# Reading a nanobody interface on a RimI-like enzyme

The binder covers a surface built from several strands and their neighbouring loops, with a mix of nonpolar, polar and charged side chains. That surface belongs to a ribosomal protein S18 acetylase RimI-like enzyme from an unclassified Janthinobacterium, and the binder is a 119-residue nanobody. All structures and binding effects here come from computation, not measurement.

Target: MFLPDNLDSLHTYAAKLGSHALRCEAWVAQKLVGLIAIYCNDHGTRTAFISNVSVLPDWYNRGIATQLLARAIEEARLAGMHEIRLEVDQDNASAIGLYCKAGFGKVSGTAQSIFMQRCIRI

Starting nanobody: QVQLVESGGGLVQAGGSLRLSCTASGRTLDDYRMAWFRQAPGKEREFLATVRWSSGSTYYMDSVKGRFTISRDKGKNTVYLQMDSLKPEDTAVYYCTANDVTNALGEYWGQGTQVTVSS

Structure prediction before any mutation:
């Protein structure tokens, strides 16, 4: 199957679905190809949590997850968050690499998963 | 498709406990992250806690940390929220969610269960 080589047809946006629940979505035409869900409701700690990062396999290696992550970080900043935390499976080297490049570092973990965190510049 | 059904809500005195259940049907949950939300009348929906189905790893928002415990029973395809030391401000409709971590289209919500904490 041929995939589009031209990312100009890619549309990204953030939609608020209820308070402080944000979906950063990537669309090609009428097909949802990527998603980050981020929750910004912890005003005590000002720590946002990314609960889901996914891109359809046919769309890997196109910078979609990178764009979505940058958008989610900006949306967390606009919501007044000072940090972002996520959990990633220990064996997901690709995702861990992505998060490291985006400035996340490991803060804790188990044999099966790790938590990573980055600060948001004010 | 995943169907989620919450149960276990009800009326409880402050300081009491309840256990909510959320049973999933239609799919195995190996690729899912399960979560609990709540919404009090006139207030915004609030993320509370999550569990990664495969690993059992959990994360809690500060407002419920130490009082609420999320867990899952793989044999029953069920996620639980054990709520201890309940306060009147915990009064809300509680929602269970399932998000497929591999598929952007795989988000599911239950219909909610009412929890009312009296003083």
């Amino acid at each position: 199957m041929f995939l589009p080589d031209n990312l100009d047809s890619l549309h990204t946006y953030a939609a608020k679905l209820g308070s402080h629940a944000l979906r950063c979505e990537a669309w090609v035409a009428q097909k949802l190809v990527g998603l980050i869900a981020i929750y910004c409701n912890d005003h005590g700690t000002r720590t946002a949590f990314i609960s889901n990062v996914s891109v359809l396999p046919d769309w890997y290696n196109r910078g979609i997850a990178t764009q979505l992550l940058a958008r989610a970080i900006e949306e967390a900043r606009l919501a007044g968050m000072h940090e972002i935390r996520l959990e990633v499976d220990q064996d997901n080297a690709s995702a861990i690499g992505l998060y490291c490049k985006a400035g996340f570092g490991k803060v804790s973990g188990t044999a099966q998963s790790i938590f990573m965190q980055r600060c948001i510049r004010i | 498709q995943v169907q989620l059904v919450e149960s276990g809500g009800g009326l409880v005195q402050a300081g009491g406990s309840l256990r909510l259940s959320c049973t999933a049907s239609g799919r195995t949950l190996d690729d899912y992250r399960m979560a609990w939300f709540r919404q009090a009348p006139g207030k915004e929906r609030e993320f509370l806690a999550t569990v990664r189905w495969s690993s059992g790893s959990t994360y809690y928002m500060d407002s419920v940390k130490g009082r609420f415990t999320i867990s899952r029973d793989k044999g029953k395809n069920t996620v639980y929220l054990q709520m201890d030391s309940l306060k009147p401000e915990d009064t809300a409709v509680y929602y269970c969610t399932a998000n497929d971590v591999t598929n952007a289209l795989g988000e599911y919500w239950g219909q909610g269960t009412q929890v009312t904490v009296s003083s």

Numbering is sequential along each chain, with no antibody scheme. Every change is in the nanobody, and each design is compared with the reference, the best design so far.

## The CDR3 loop

Problem: Glu107 forms a salt bridge with target Arg23. Is Glu107Tyr predicted to be good or bad for binding?

Solution: Bad, so the reference stays. Tyrosine lies against target Arg23 and hydrogen-bonds to target Tyr39, which in this setting apparently does not repay the lost charge pair.

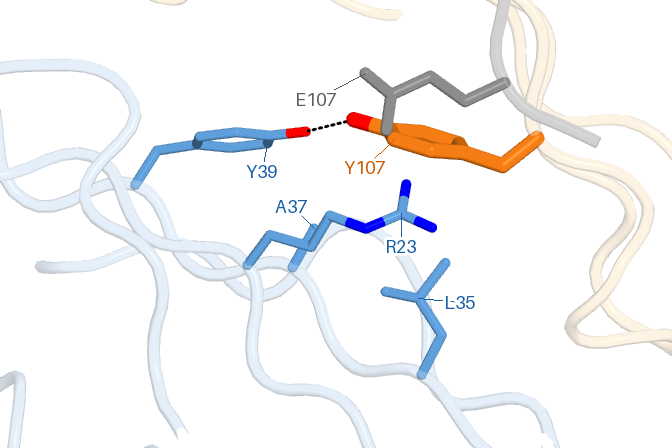
Glu107Tyr beside target Arg23, Leu35, Ala37 and Tyr39, with the old side chain gray, the new one orange and target residues blue. Here and below, any dashes link polar atoms that lie close in one sampled model; the discussion ignores those that don't recur across predictions.

Problem: Ala104 touches target Leu32 and Gly34, and its backbone hydrogen-bonds to target Ser54. Is the Ala104Gly variant predicted to bind more strongly?

Solution: Yes, and it becomes the reference. Glycine keeps the backbone bond, while binder Val101 reaches target Asn52 and binder Glu44 pairs with target Lys16. Removing the methyl group may let the loop settle more comfortably.

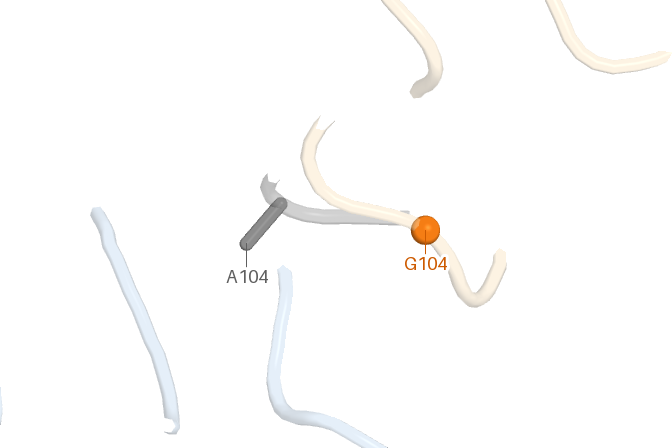
Ala104Gly, with the old binder laid onto the new pose and no target residue near enough to draw.

Problem: Asp100 bonds through its backbone to target Asn52, and Glu107 pairs with target Arg23. Do Asp100Glu and Glu107Tyr together make a weaker or stronger predicted partner?

Solution: Stronger, and both are kept. The Glu100 backbone bonds to target Ser54, and binder Asn99 to target Ser51 and Asn52. Tyr107 now rests on target Leu17 and Ala37 while bonding to target Tyr39. Tyrosine lost earlier, so its value seems to depend on the surrounding loop, and neither change can take sole credit.

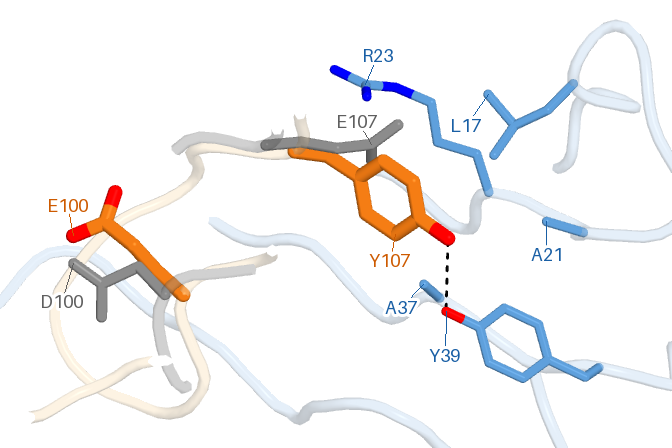
Glu107Tyr and Asp100Glu, with target Leu17, Ala21, Arg23, Ala37 and Tyr39.

## CDR2 and CDR3 across the strands

Problem: Thr50 in CDR2 sits against target Phe49. Which predicted label fits Thr50His: beneficial, detrimental or neutral?

Solution: Strongly detrimental, and it is discarded. No reliable binding arrangement emerges, so there are no new contacts to read. The histidine ring may be too bulky for this spot.

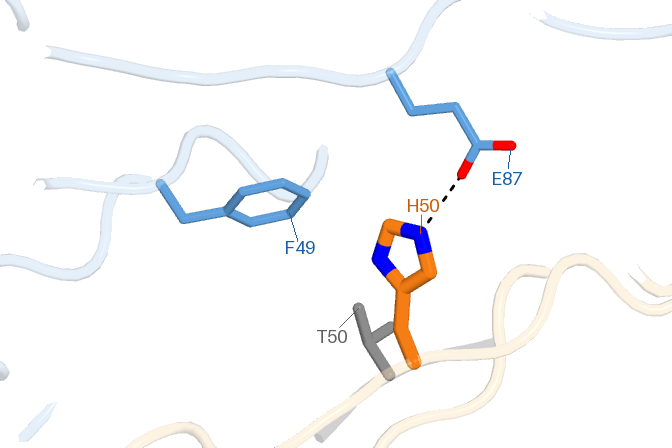
Thr50His beside target Phe49 and Glu87.

Problem: Arg52 in CDR2 forms a salt bridge with target Asp89. Is Arg52Glu expected to be good or bad for binding?

Solution: Very bad, and arginine stays. The complex cannot be placed with confidence. Reversing the charge probably replaces attraction with repulsion near target Glu87 and Asp89.

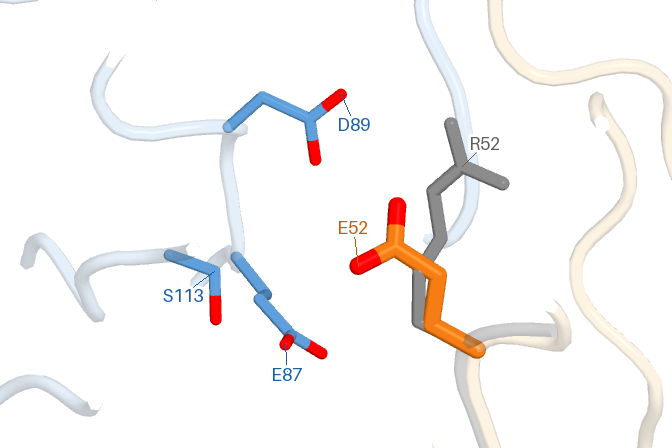
Arg52Glu beside target Glu87, Asp89 and Ser113.

Problem: Thr102 pairs backbone to backbone with target Val55, and Tyr107 contacts target Leu17, Ala37 and Tyr39. Is a design with Thr102Ser and Tyr107Leu predicted to bind more strongly?

Solution: No, much more weakly, and neither is kept. Both new residues only graze the target. Leucine has no hydroxyl to offer target Tyr39 and the backbone pairing disappears, so either change could be responsible.

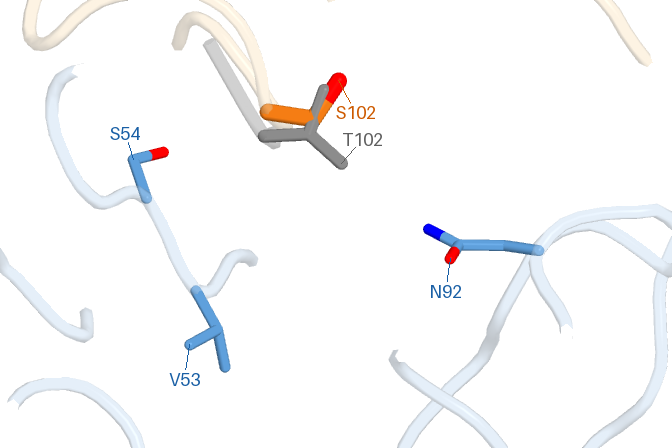
Thr102Ser beside target Val53, Ser54 and Asn92.

Problem: In CDR2, Ser55 bonds to target Glu87 and touches target Gln112, while Tyr59 lies on target Phe49 and Arg85. Do Ser55Asn and Tyr59Trp make a weaker or stronger predicted partner?

Solution: Stronger, and both join the reference. Asparagine bonds to target Glu87 and Ser113, and tryptophan extends the packing to target Thr47. Longer polar reach and a broader ring could each help.

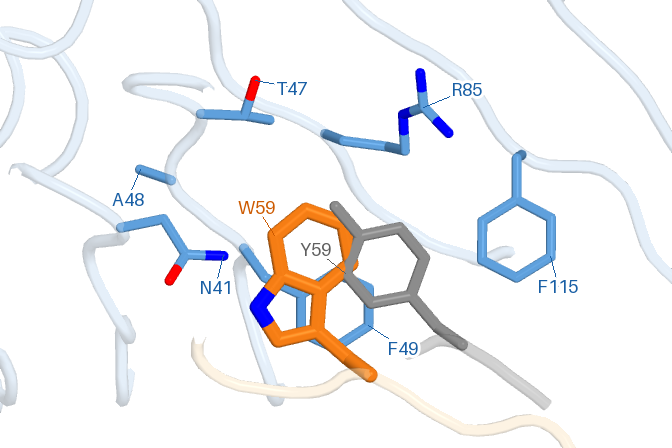
Tyr59Trp among target Thr47, Phe49, Arg85 and Phe115.

Problem: Gly104 holds target Ser54 through a backbone hydrogen bond. Is Gly104Leu predicted to be beneficial, detrimental or neutral?

Solution: Strongly detrimental, so glycine remains. Leucine touches target Leu32 through Leu35, Ser54 and Leu56, but the backbone bond goes, and binder Leu105 loses target Leu32 and Val33. The new side chain seems to take its neighbour's space, a reminder that added contact need not improve fit.

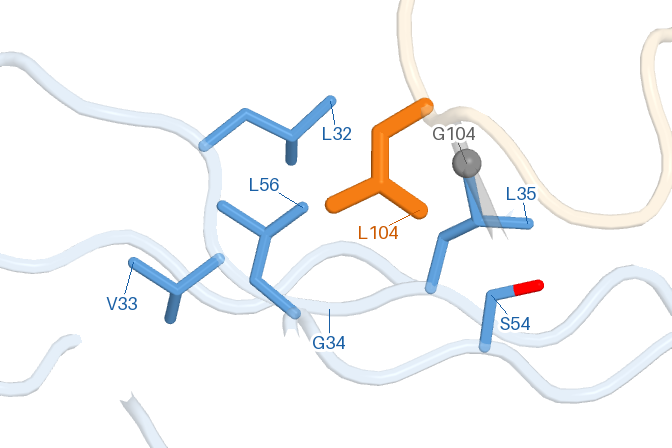
Gly104Leu among target Leu32, Val33, Gly34, Leu35, Ser54 and Leu56.

Problem: Val101 touches target Asn52, and its backbone bonds to target Val53 and Ser54. Is Val101Pro good or bad for predicted binding?

Solution: Bad, and it is set aside. Of those contacts, only the bond to target Ser54 survives. Proline lacks a backbone NH and restricts the loop's shape, which may pull it off target Asn52.

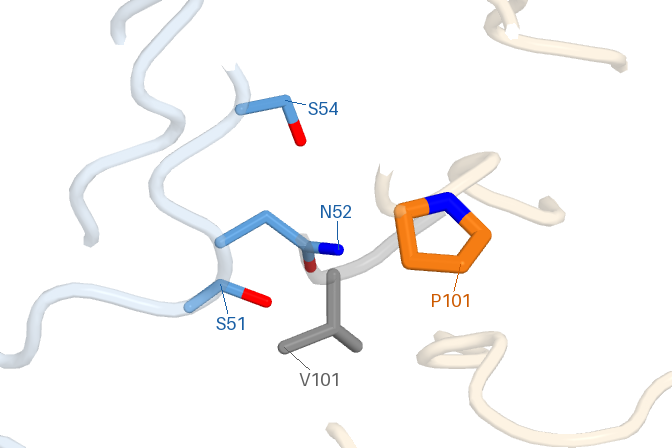
Val101Pro beside target Ser51, Asn52 and Ser54.

Problem: Trp59 covers target Thr47, Phe49 and Arg85. Is the Trp59Thr variant predicted to bind more strongly?

Solution: No, far more weakly, so tryptophan stays. Threonine reaches only target Phe49, suggesting that this patch needs a broad side chain.

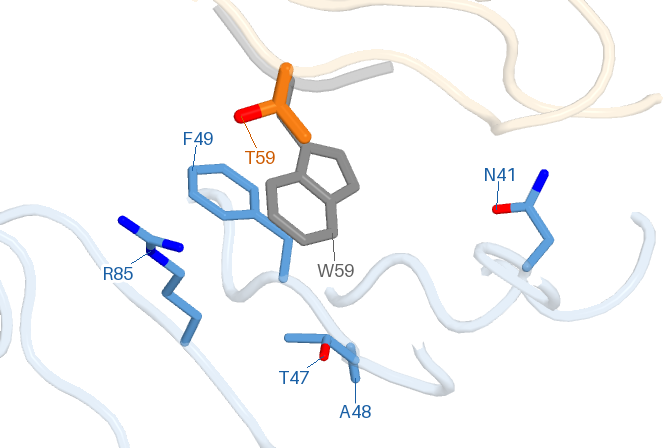
Trp59Thr beside target Thr47, Phe49 and Arg85.

## The middle of CDR3 and its neighbours

Problem: Val101 still rests on target Asn52, with backbone bonds to target Val53 and Ser54. Does Val101Phe make a weaker or stronger predicted partner?

Solution: Stronger, and it becomes the reference. The ring spans target Asn52 and Glu87. Although this residue's bond to target Val53 goes, the backbones of binder Glu100 and Thr102 gain bonds to target Asn52 and Val55. The ring may fill a gap and steady the loop.

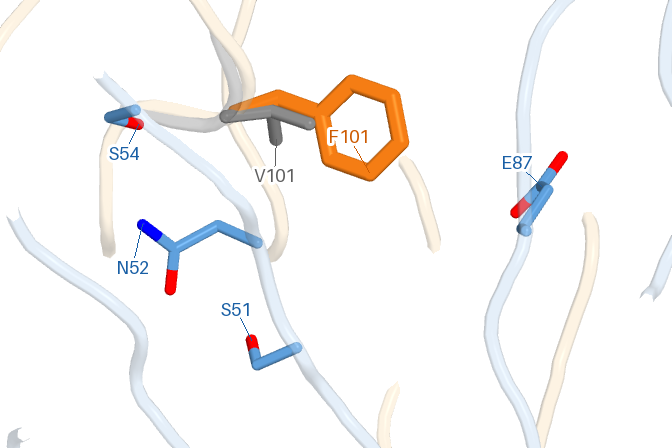
Val101Phe beside target Ser51, Asn52, Ser54 and Glu87.

Problem: Thr102 pairs with the backbone of target Val55, and Tyr107 contacts target Leu17, Ala37 and Tyr39. Are Thr102Ser and Tyr107Glu together predicted to be beneficial, detrimental or neutral?

Solution: Detrimental, and both are dropped. Serine makes backbone bonds along target Val53 to Val55, and glutamate restores the salt bridge to target Arg23. These apparently fail to offset losing the tyrosine's contacts and binder Asn99's side-chain bonds, though the two changes cannot be separated.

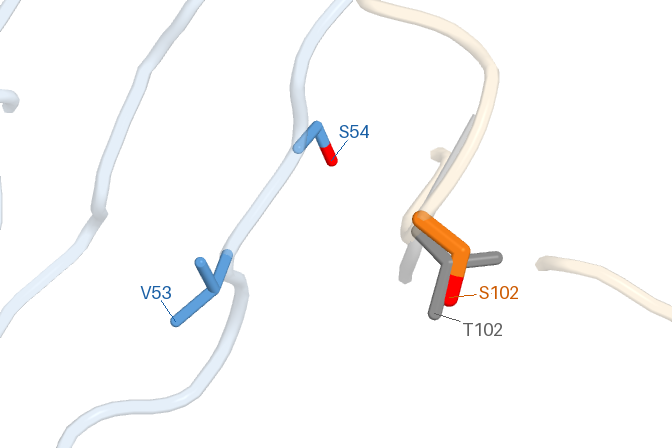
Thr102Ser beside target Val53 and Ser54.

Problem: Gly104 bonds to target Ser54, and Leu105 nestles against target Leu32, Val33, Gly34, Ser54 and Leu56. Is Gly104Asp with Leu105Asn expected to be good or bad for binding?

Solution: Very bad, leaving the reference as it is. The nanobody shifts, aspartate finds no lasting contact, and asparagine only brushes target Arg23 and Leu32. Polar groups probably gain too little on this mostly nonpolar patch to give up their water.

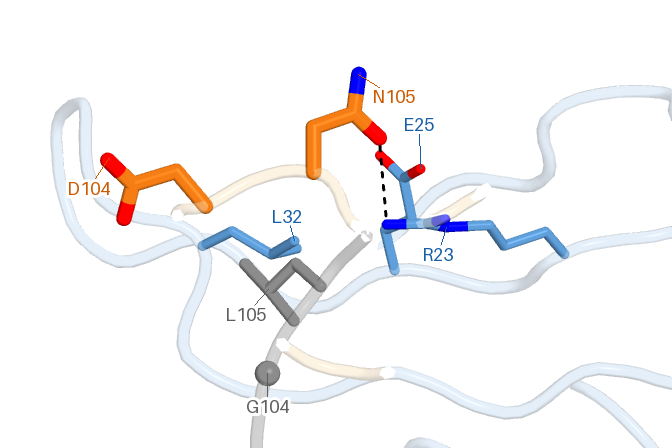
Leu105Asn and Gly104Asp near target Arg23, Glu25 and Leu32, with the old binder laid onto the new pose.

Problem: Phe101 lies across target Asn52 and Glu87, with a backbone bond to target Ser54. Is the Phe101Leu variant predicted to bind more strongly?

Solution: No, much more weakly, and phenylalanine stays. Leucine keeps target Asn52 and Ser54 but misses Glu87, and binder residues 102 to 104 lose hydrogen bonds. Being hydrophobic seems insufficient here without the ring's reach and flat shape.

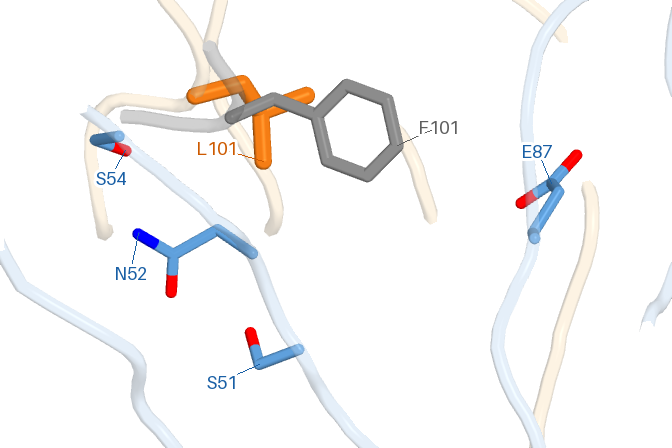
Phe101Leu beside target Ser51, Asn52, Ser54 and Glu87.

Problem: Leu105 fits against target Leu32 through Gly34, Ser54 and Leu56. Does Leu105Tyr make a weaker or stronger predicted partner?

Solution: Far weaker, and it is discarded. Tyrosine touches target Leu32, Leu35 and Leu56 and makes a backbone bond to target Arg23, but binder Glu44, Asn55 and Asn99 lose hydrogen bonds. The larger side chain may unseat the whole nanobody.

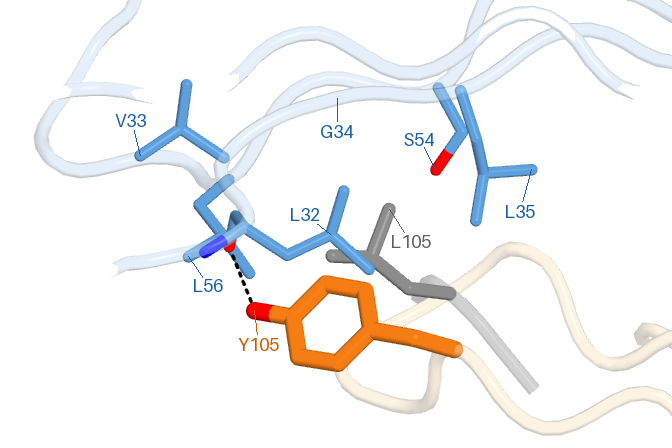
Leu105Tyr among target Leu32, Val33, Gly34, Leu35, Ser54 and Leu56.

Problem: Glu100 bonds through its backbone to target Asn52 and Ser54. Is Glu100Ser predicted to be beneficial, detrimental or neutral?

Solution: Strongly detrimental, so glutamate remains. Serine scarcely reaches target Ser54, and binder Arg33, Phe37 and Glu44 also lose contacts. Backbone bonds alone do not explain why the side chain matters, though it may support the loop's shape.

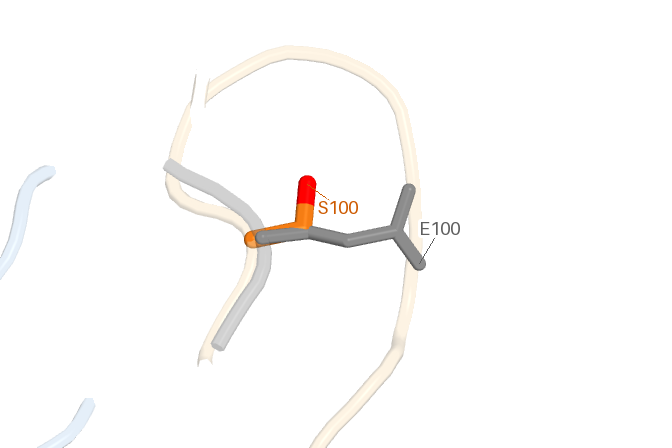
Glu100Ser, with no target residue near enough to draw.

Problem: Thr58 in CDR2 only skims target Phe115, while Gly104 bonds to target Ser54. Is Thr58Met with Gly104Leu good or bad for predicted binding?

Solution: Very bad, and neither is kept. Methionine makes no stable contact. Leucine again spreads over the patch around target Leu32, while binder Asn99, Glu100 and Phe101 lose contacts. Its earlier result alone makes leucine the likelier cause.

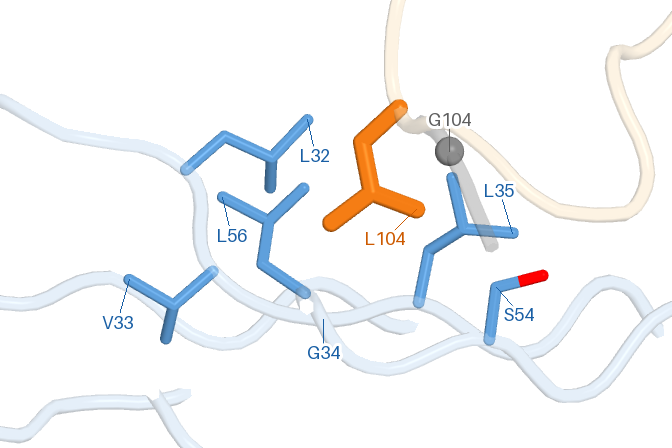
Gly104Leu among target Leu32, Val33, Gly34, Leu35, Ser54 and Leu56.

Problem: Arg52 now forms salt bridges with target Glu87 and Asp89, and Thr102 pairs with the backbone of target Val55. Is a design with Arg52Ala and Thr102Ile predicted to bind more strongly?

Solution: No, far more weakly, and the reference stands. No trustworthy arrangement of the complex is found. Losing the positive charge is a plausible cause, as with Arg52Glu, but isoleucine may contribute.

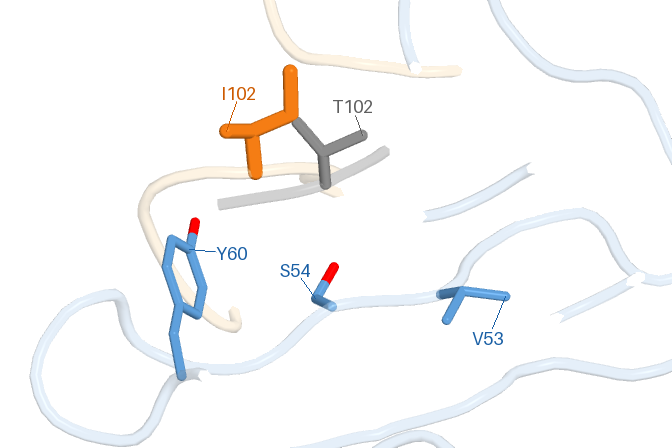
Thr102Ile beside target Val53, Ser54 and Tyr60.

## The whole interface

The best design carries Ser55Asn, Tyr59Trp, Asp100Glu, Val101Phe, Ala104Gly and Glu107Tyr. It is predicted to bind far better than the starting nanobody, and its interface is modelled with confidence.

Final nanobody: QVQLVESGGGLVQAGGSLRLSCTASGRTLDDYRMAWFRQAPGKEREFLATVRWSNGSTWYMDSVKGRFTISRDKGKNTVYLQMDSLKPEDTAVYYCTANEFTNGLGYYWGQGTQVTVSS

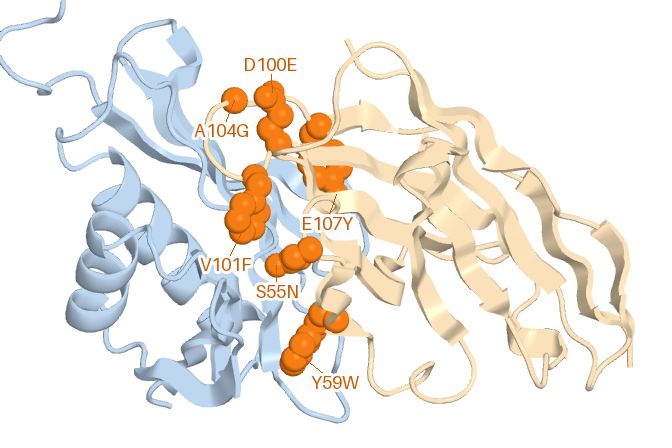
The final complex, with the target pale blue, the binder pale orange and side chains that differ from the start as orange spheres.

Near target Glu87 and Asp89, the predictions favor positive charge from binder Arg52, supported by Arg33 and hydrogen bonds from Asn55 and Ser57. Over target Phe49, they favor a broad aromatic at binder position 59 beside a compact Thr50. Binder Phe37 and Phe47, never varied, cover target Tyr39.

In CDR3, they favor a backbone that follows target Asn52 to Val55, with glutamate at 100, phenylalanine at 101 and threonine at 102, although position 102 was never changed alone. Glycine at 104 appears to leave room for Leu105 on the nonpolar patch around target Leu32. Tyr107 suits target Leu17, Ala37 and Tyr39, but is favored only in the loop that also carries Gly104 and Glu100.

The predictions argue against removing the positive charge at binder position 52, adding bulk at 50, 104 or 105, shrinking 59, 100 or 101, and making the 104–105 pair polar.